# Editing a minibinder against bacterial S23 ribosomal protein

The target is the bacterial S23 ribosomal protein: MATGLENLKIYQIAEGLEIGVHDLTKEFPKDEQYRSVDQLRRSSASVSNNIAESYGRYSHQEKIRMLIIARGEAEETKRNIIRSYKKDFISEEVANNFANEYTELLKGINGYIRFLRNQKNQLTI

Our starting binder is: MTLYEKAYEFVKEFIEQIKEDSDDDEFDTDWDVHYFVMYFSEKYGLNEEEQEIAEKFIEELFAELQ

A model of the two together, with the target as the first chain:
């Protein structure tokens, strides 16, 4: 039976993206360490952390609140990946791959929010 | 009521709610199917074979009900 945080598909995606962003930013210029690198590493880790916090909450409302935060951090990470391409830190192909994966993660987060909202309204009659 | 009858009612109500609310949203049924399978697998302790059957059934429901 697939249970636990490590088996939650959106968490697996977020963690993989966090590690990918970490590796990607090793290639950034040294003068970006406290700008683009720091921002990307913080926001991508925040996505994973907020999904994990949502998983650990009991109430659907608290789960949804944490997922909304994770969604915002994922949107920020996606925007900053695209800006990194525009600043010539990464190739177009690399940026598109990461952006597409963040778009898929955003769909997964939105789907979970949608499911939790509608599960709460289920009646047993 | 059978597991399949419960899944049918749940999916039907879910789709109806989304249609009422979704001016902006198109269906992304892959993730909706995923969360329904996850929910039923956990609730009823489905093994891998049962999960595959449930997944096909839920996919068909979303395709038919939009």
């Amino acid at each position: 039976m697939a249970t636990g945080l490590e088996n939650l598909k959106i968490y697996q995606i977020a963690e993989g993206l966090e590690i990918g962003v970490h590796d990607l930013t090793k290639e950034f210029p040294k003068d970006e360490q406290y700008r683009s690198v720091d921002q990307l590493r913080r926001s991508s880790a925040s996505v994973s952390n907020n999904i994990a916090e949502s998983y650990g909450r009991y109430s659907h409302q608290e789960k949804i609140r944490m997922l909304i935060i994770a969604r915002g951090e994922a949107e920020e990470t996606k925007r900053n990946i695209i800006r990194s391409y525009k600043k010539d830190f990464i190739s177009e192909e690399v940026a598109n791959n990461f952006a597409n994966e963040y778009t898929e993660l955003l769909k997964g987060i939105n789907g979970y929010i949608r499911f939790l909202r509608n599960q709460k309204n289920q009646l047993t009659i | 009521m059978t597991l399949y009858e419960k899944a049918y009612e749940f999916v039907k109500e879910f789709i109806e709610q989304i249609k009422e609310d979704s001016d902006d949203d198109e269906f992304d049924t892959d993730w909706d199917v995923h969360y329904f399978v996850m929910y039923f697998s956990e609730k009823y302790g489905l093994n891998e074979e049962e999960q595959e059957i449930a997944e096909k059934f839920i996919e068909e429901l979303f395709a038919e009900l939009q």

Every structure and outcome here is a computer prediction, with nothing measured in a lab.

## Trial 1: Q17N/D32Y/Y35A/E42H

With Q17N/D32Y/Y35A/E42H, computed binding goes down sharply, and the binder can no longer be placed reliably. Binder Asp32 had a salt bridge to target Arg114, and binder Tyr35 lay against target Gly108, Gly111, Tyr112 and Phe115. Losing these probably matters most, since the other replaced residues only grazed the target. The starting design remains the template, our running best.

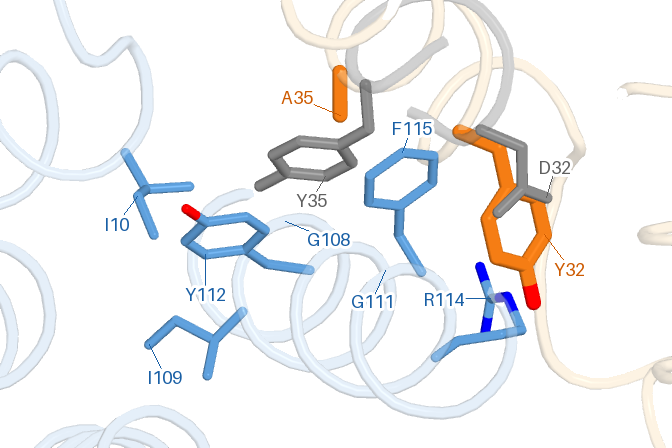
Y35A and D32Y are overlaid on the earlier pose near target Tyr112, Arg114 and Phe115, with old side chains gray, new ones orange and target residues blue. Here and below, any dashes link polar atoms that lie close in one sampled model; some don't hold up in repeat predictions, and the text doesn't count them.

## Trial 2: F14Y

F14Y is expected to help, and gives us a new template. The binder's ring keeps its contacts with target Arg114 and Asn118, reaches Phe115, and now hydrogen-bonds to Arg114. A hydroxyl plausibly suits these polar neighbors, although the whole pose also shifts.

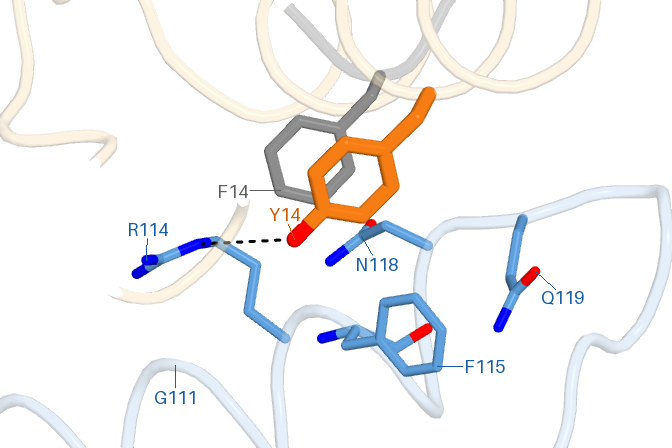
F14Y is shown beside target Arg114, Phe115 and Asn118.

## Trial 3: D21N/H34Y/Y35F/F36L

D21N/H34Y/Y35F/F36L makes a better predicted binder, so all four edits carry forward. Binder Asn21 hydrogen-bonds to target Asn118, which the aspartate only brushed. Binder Phe35 gives up a hydrogen bond to the target's Gly108 backbone but still covers Gly111, Tyr112 and Phe115. Binder Tyr34 and Leu36 preserve contacts with target Lys9 and Phe115, respectively. We can't credit any single edit.

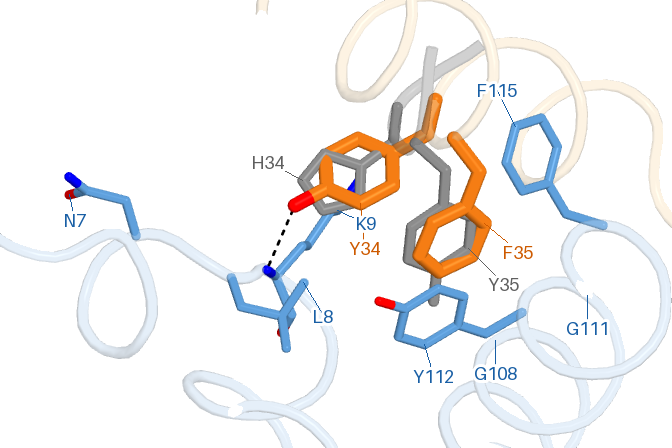
Y35F and H34Y appear with target Lys9, Gly111, Tyr112 and Phe115.

## Trial 4: F35I

F35I is strongly disfavored by the calculation. Isoleucine meets the same target residues, Gly111, Tyr112 and Phe115, so its partners alone don't explain the drop. Shape may: glycine leaves a helix surface exposed, and a flat ring could cover it better than a branched chain. Nearby, binder Tyr39 loses its hydrogen bond to target Tyr112.

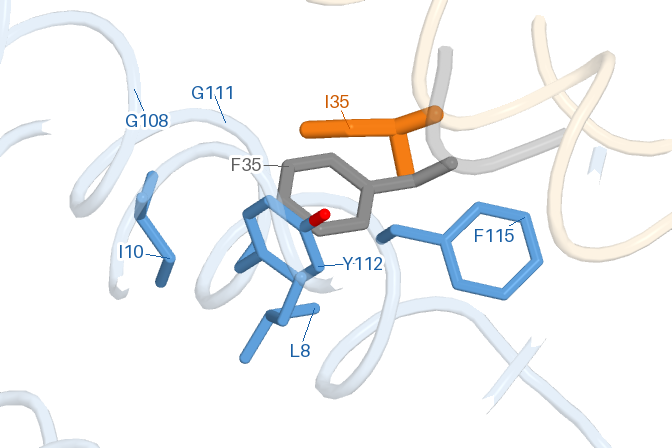
F35I faces target Gly111, Tyr112 and Phe115.

## Trial 5: E13K/F27Y

E13K/F27Y is expected to hurt. Binder residue 13 loses a faint contact with target Lys120, perhaps through repulsion between lysines, while the ring at binder position 27 stays against target Arg114. Elsewhere, binder Trp31 loses its hydrogen bond to target Glu104. The cause is unclear.

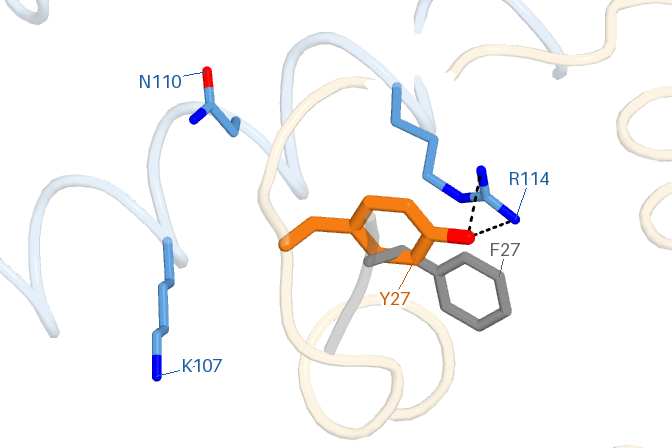
F27Y is drawn with target Lys107, Asn110 and Arg114.

## Trial 6: I18M/F35L

I18M/F35L gives a much poorer predicted binder. Binder Met18 keeps target Arg114 but loses Asn118. Binder Leu35 keeps the ring's partners, yet binder Tyr39 again loses its bond to target Tyr112. That echo of isoleucine makes the missing ring the likelier culprit.

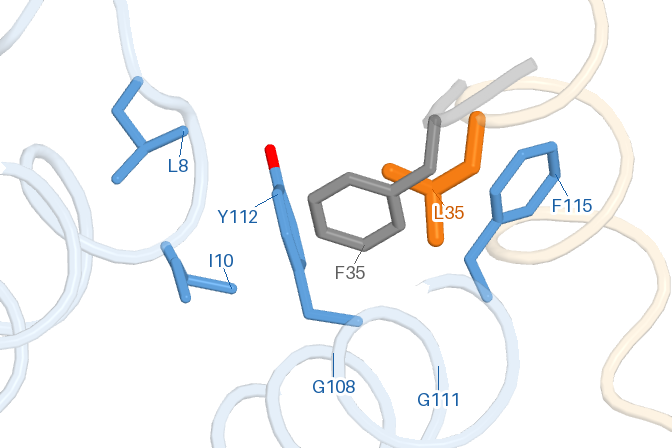
F35L sits opposite target Gly111, Tyr112 and Phe115.

## Trial 7: W31I

W31I sends computed binding far down. Consider what binder Trp31 does: it spans two target helices, touching Lys9, Ile10 and Ile13 on one and Lys107 and Gly108 on the other, and hydrogen-bonds to Glu104. Isoleucine reaches only target Gly111. This site seems to need the broad indole ring, perhaps with its NH donor.

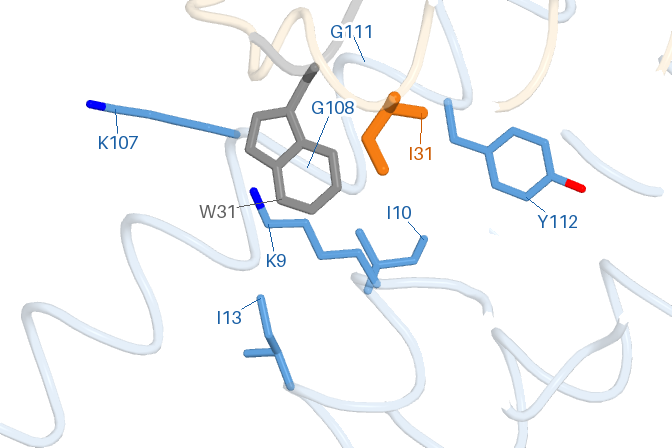
W31I is shown among target Lys9, Ile10, Ile13, Gly108 and Gly111.

## Trial 8: S22G/M38F

S22G/M38F is computed to be favorable, and both edits join the template. Where binder Met38 touched target Leu8 and Ile125, phenylalanine meets Ala2, Thr3, Leu8 and Tyr55. Binder residue 22 makes no lasting contact either way, but its neighbor Asp23 gains a salt bridge to target Arg117 and a hydrogen bond to Asn118. The larger ring, a more flexible loop, or both could be responsible.

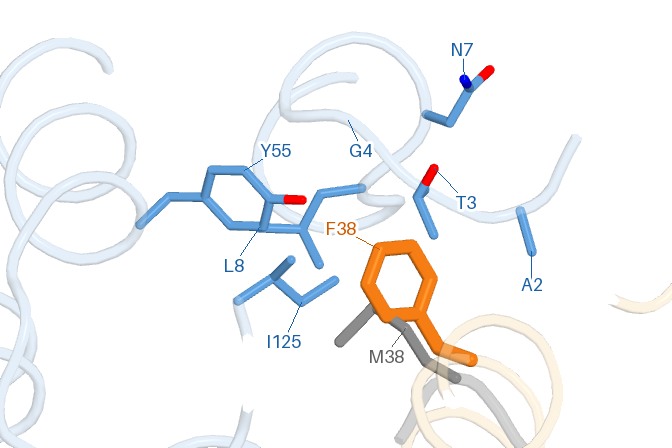
M38F appears beside target Ala2, Thr3, Leu8 and Tyr55.

## Trial 9: W31L/Q51V

The calculation disfavors W31L/Q51V. Binder Leu31 touches only target Gly108 and Gly111, so it no longer bridges the helices. Binder Val51 loses just a glancing contact with the target's N-terminus, which points toward tryptophan as the greater loss.

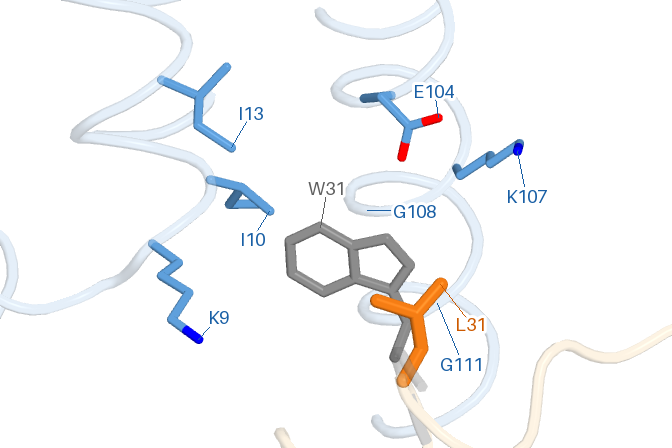
W31L is drawn with target Ile10, Glu104, Gly108 and Gly111.

## Trial 10: D23A/F35L

D23A/F35L is expected to hurt badly. Alanine removes the links from binder Asp23 to target Arg117 and Asn118, while binder Leu35 falls short of target Ile10, which the template's ring reaches. Either loss could contribute.

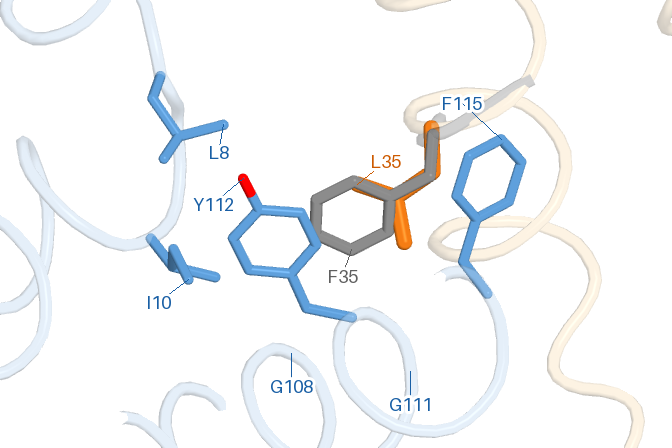
F35L is shown with target Ile10, Gly111, Tyr112 and Phe115.

## Trial 11: F10N/D32T/F35P/E42I

F10N/D32T/F35P/E42I is computed to be highly unfavorable, leaving no trustworthy arrangement of the complex. Threonine cannot replace binder Asp32's salt bridge to target Arg114, and proline removes the binder's Phe35 ring while probably distorting its helix. The other edits replace residues that touched target Phe115, Thr3 and Ile125, so we can't apportion the damage.

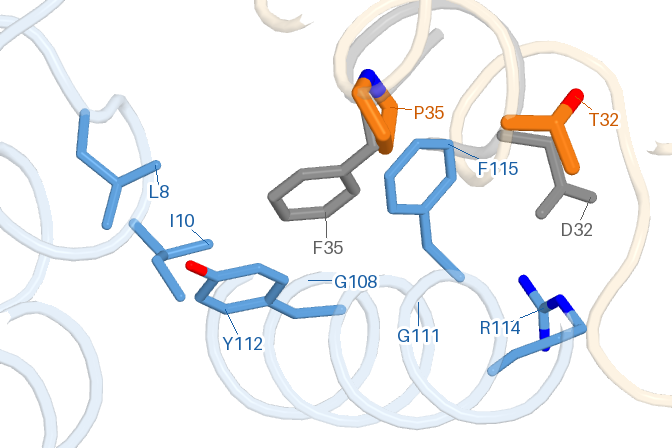
F35P and D32T are overlaid on the earlier pose near target Tyr112, Arg114 and Phe115.

## Trial 12: E13N/F38Y

With E13N/F38Y, computed binding goes down. Binder residue 13 still touches target Lys120. Binder Tyr38 hydrogen-bonds to target Tyr55 and the Gly4 backbone but loses Ala2 and Thr3, and binder Tyr39 lets go of target Leu123 and Ile125. New hydrogen bonds may not repay lost packing.

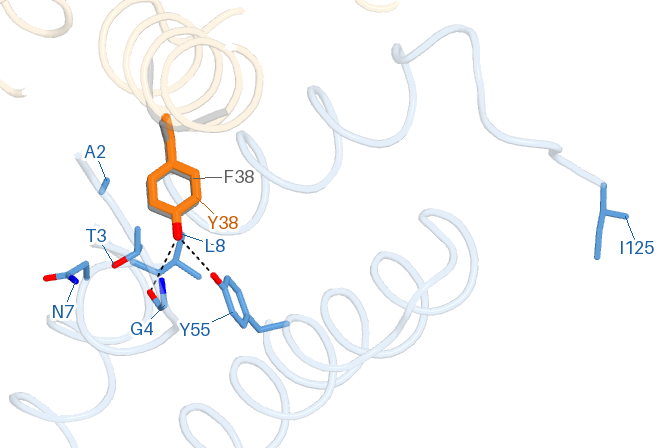
F38Y appears near target Gly4, Leu8 and Tyr55.

## Trial 13: I18V/E26P/Y39L

I18V/E26P/Y39L is a far poorer predicted binder. Binder Tyr39 engaged target Tyr112, Phe115, Leu123 and Ile125; leucine, shorter and without a hydroxyl, keeps only Phe115. Binder residues 23 and 26 both lose salt bridges to target Arg117, and binder residue 18 loses its backbone hydrogen bond to target Asn118. Several regions suffer together, so no cause is isolated.

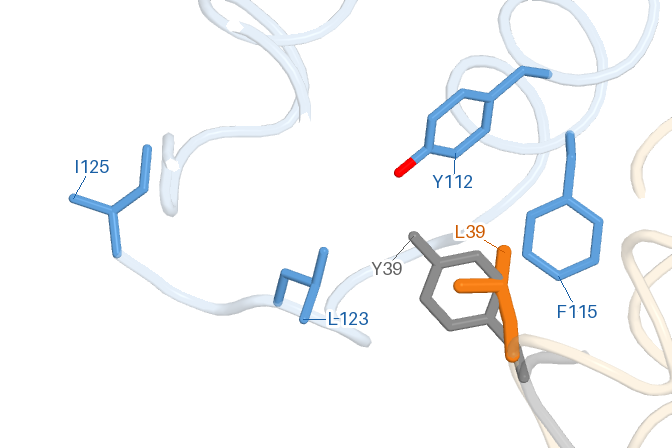
Y39L is drawn with target Tyr112, Phe115, Leu123 and Ile125.

## Trial 14: E13T/E26W/D28Q

The calculation strongly disfavors E13T/E26W/D28Q. Binder Trp26 loses the glutamate's salt bridge to target Arg117 and its backbone hydrogen bond to Arg114. Binder Thr13 and Gln28 rest against target Lys120 and Lys107, respectively. Every edit removes an acid near a basic target residue, which plausibly costs electrostatic attraction.

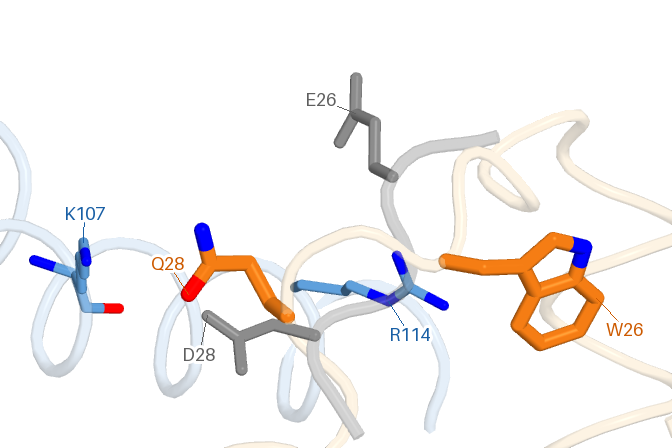
E26W and D28Q appear near target Lys107 and Arg114, with the old binder overlaid on the new pose.

## Trial 15: E26L/F38P

Computed binding drops steeply with E26L/F38P, and the pose moves. Binder Pro38 keeps none of the ring's contacts and may bend its helix. Binder Leu26 trades polar links to target Arg114 and Arg117 for contact with Leu106.

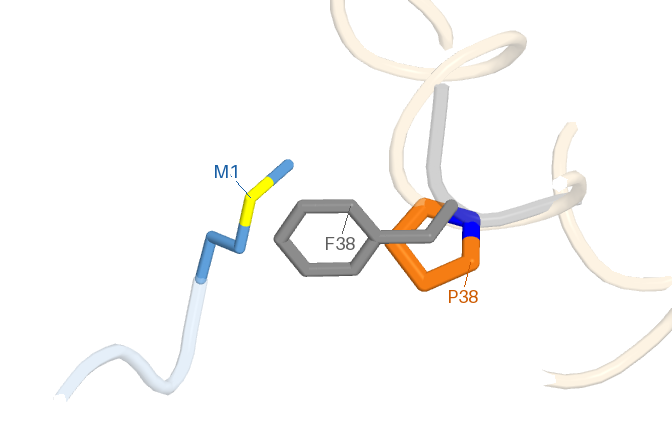
F38P is shown with target Met1, with the old binder overlaid on the new pose.

## Trial 16: I18V/E26D/F27L

I18V/E26D/F27L is favored by the calculation and becomes the template. Binder Val18 and Asp26 keep their backbone hydrogen bonds to target Asn118 and Arg114, respectively, and binder Leu27 only skims Arg114, as phenylalanine did. Binder residue 26 loses its salt bridge to target Arg117, while binder Asp23 gains contact with Arg114. These contacts don't clearly explain the improvement.

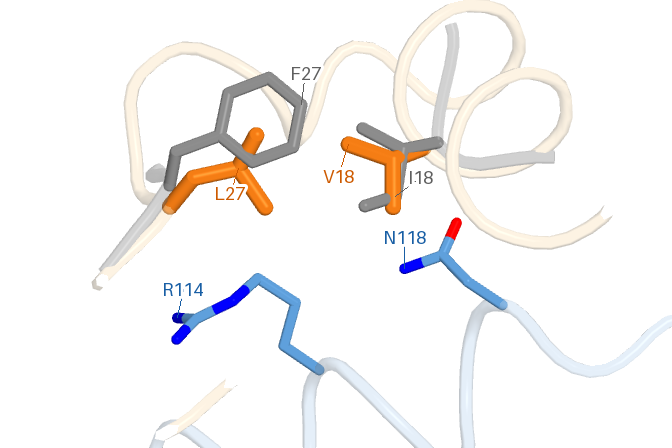
I18V and F27L are drawn beside target Arg114 and Asn118.

## Trial 17: D23T/W31H

D23T/W31H is expected to hurt a great deal. Binder His31 keeps target Lys107 and Gly108 but loses Glu104 and the other helix, suggesting that a small aromatic ring is insufficient. However, binder Thr23 also drops the bonds to target Arg117 and Asn118.

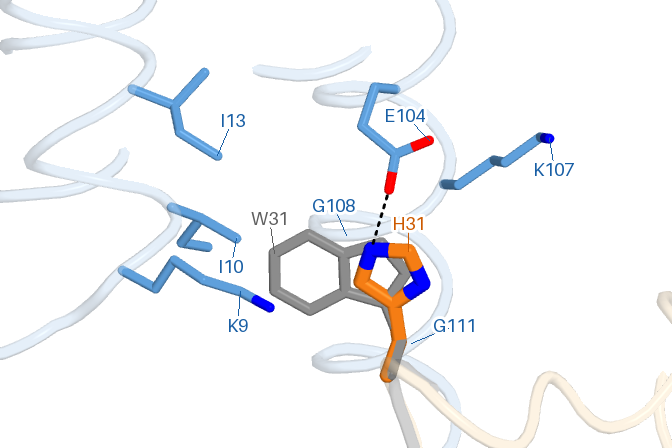
W31H is shown among target Ile10, Glu104, Lys107 and Gly108.

## Trial 18: D28L/Y39F

D28L/Y39F is computed to be unfavorable. Without its hydroxyl, binder residue 39 cannot hydrogen-bond to target Tyr112, and it exchanges target Leu123 and Ile125 for Tyr55. Binder Leu28 settles against target Arg114, while binder Asp23 and Asp26 lose their bonds to target Arg117 and Arg114. Either edit could account for the decline.

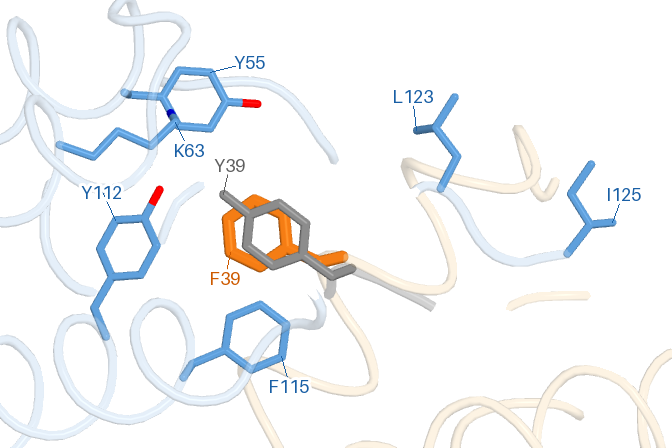
Y39F appears with target Tyr55, Tyr112, Phe115, Leu123 and Ile125.

## The design with F14Y/I18V/D21N/S22G/E26D/F27L/H34Y/Y35F/F36L/M38F

Our best design is the template from trial 16, a far better predicted binder than the start, with a confidently modelled interface: MTLYEKAYEFVKEYIEQVKENGDDDDLDTDWDVYFLVFYFSEKYGLNEEEQEIAEKFIEELFAELQ

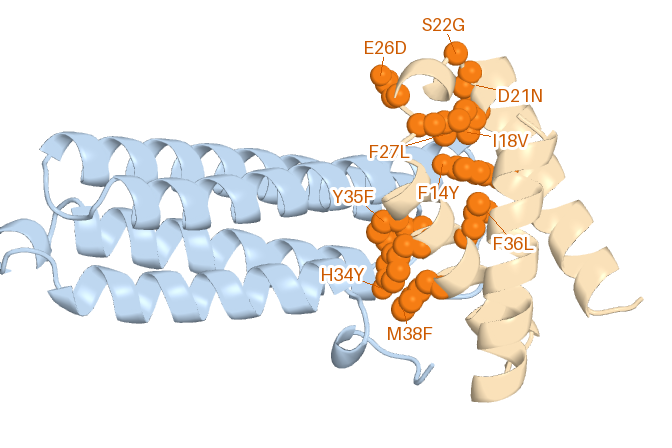
The whole complex shows the target in pale blue and the binder in pale orange, with side chains that differ from the start as orange spheres.

So what does this target want? The predictions favor a row of aromatic residues along the binder's second helix. The firmest evidence is for Trp31, bridging two target helices, and Phe35, lying over target Gly111, Tyr112 and Phe115. Combined edits also support binder Phe38 against target Leu8 and Tyr55, and binder Tyr39 hydrogen-bonded to target Tyr112. On the binder's first helix, tyrosine is favored over phenylalanine at position 14.

Beside those rings, the favored designs offer polar partners: binder Asp32 for target Arg114, binder Asp23 for target Arg117, and binder Asn21 for target Asn118. They also keep an acid at binder position 26.

The predictions argue against shrinking binder Trp31 or putting an aliphatic side chain at position 35. More tentatively, they disfavor a hydroxyl on the ring at 38, proline in the second helix, and stripping acids from the loop that faces the target's arginines.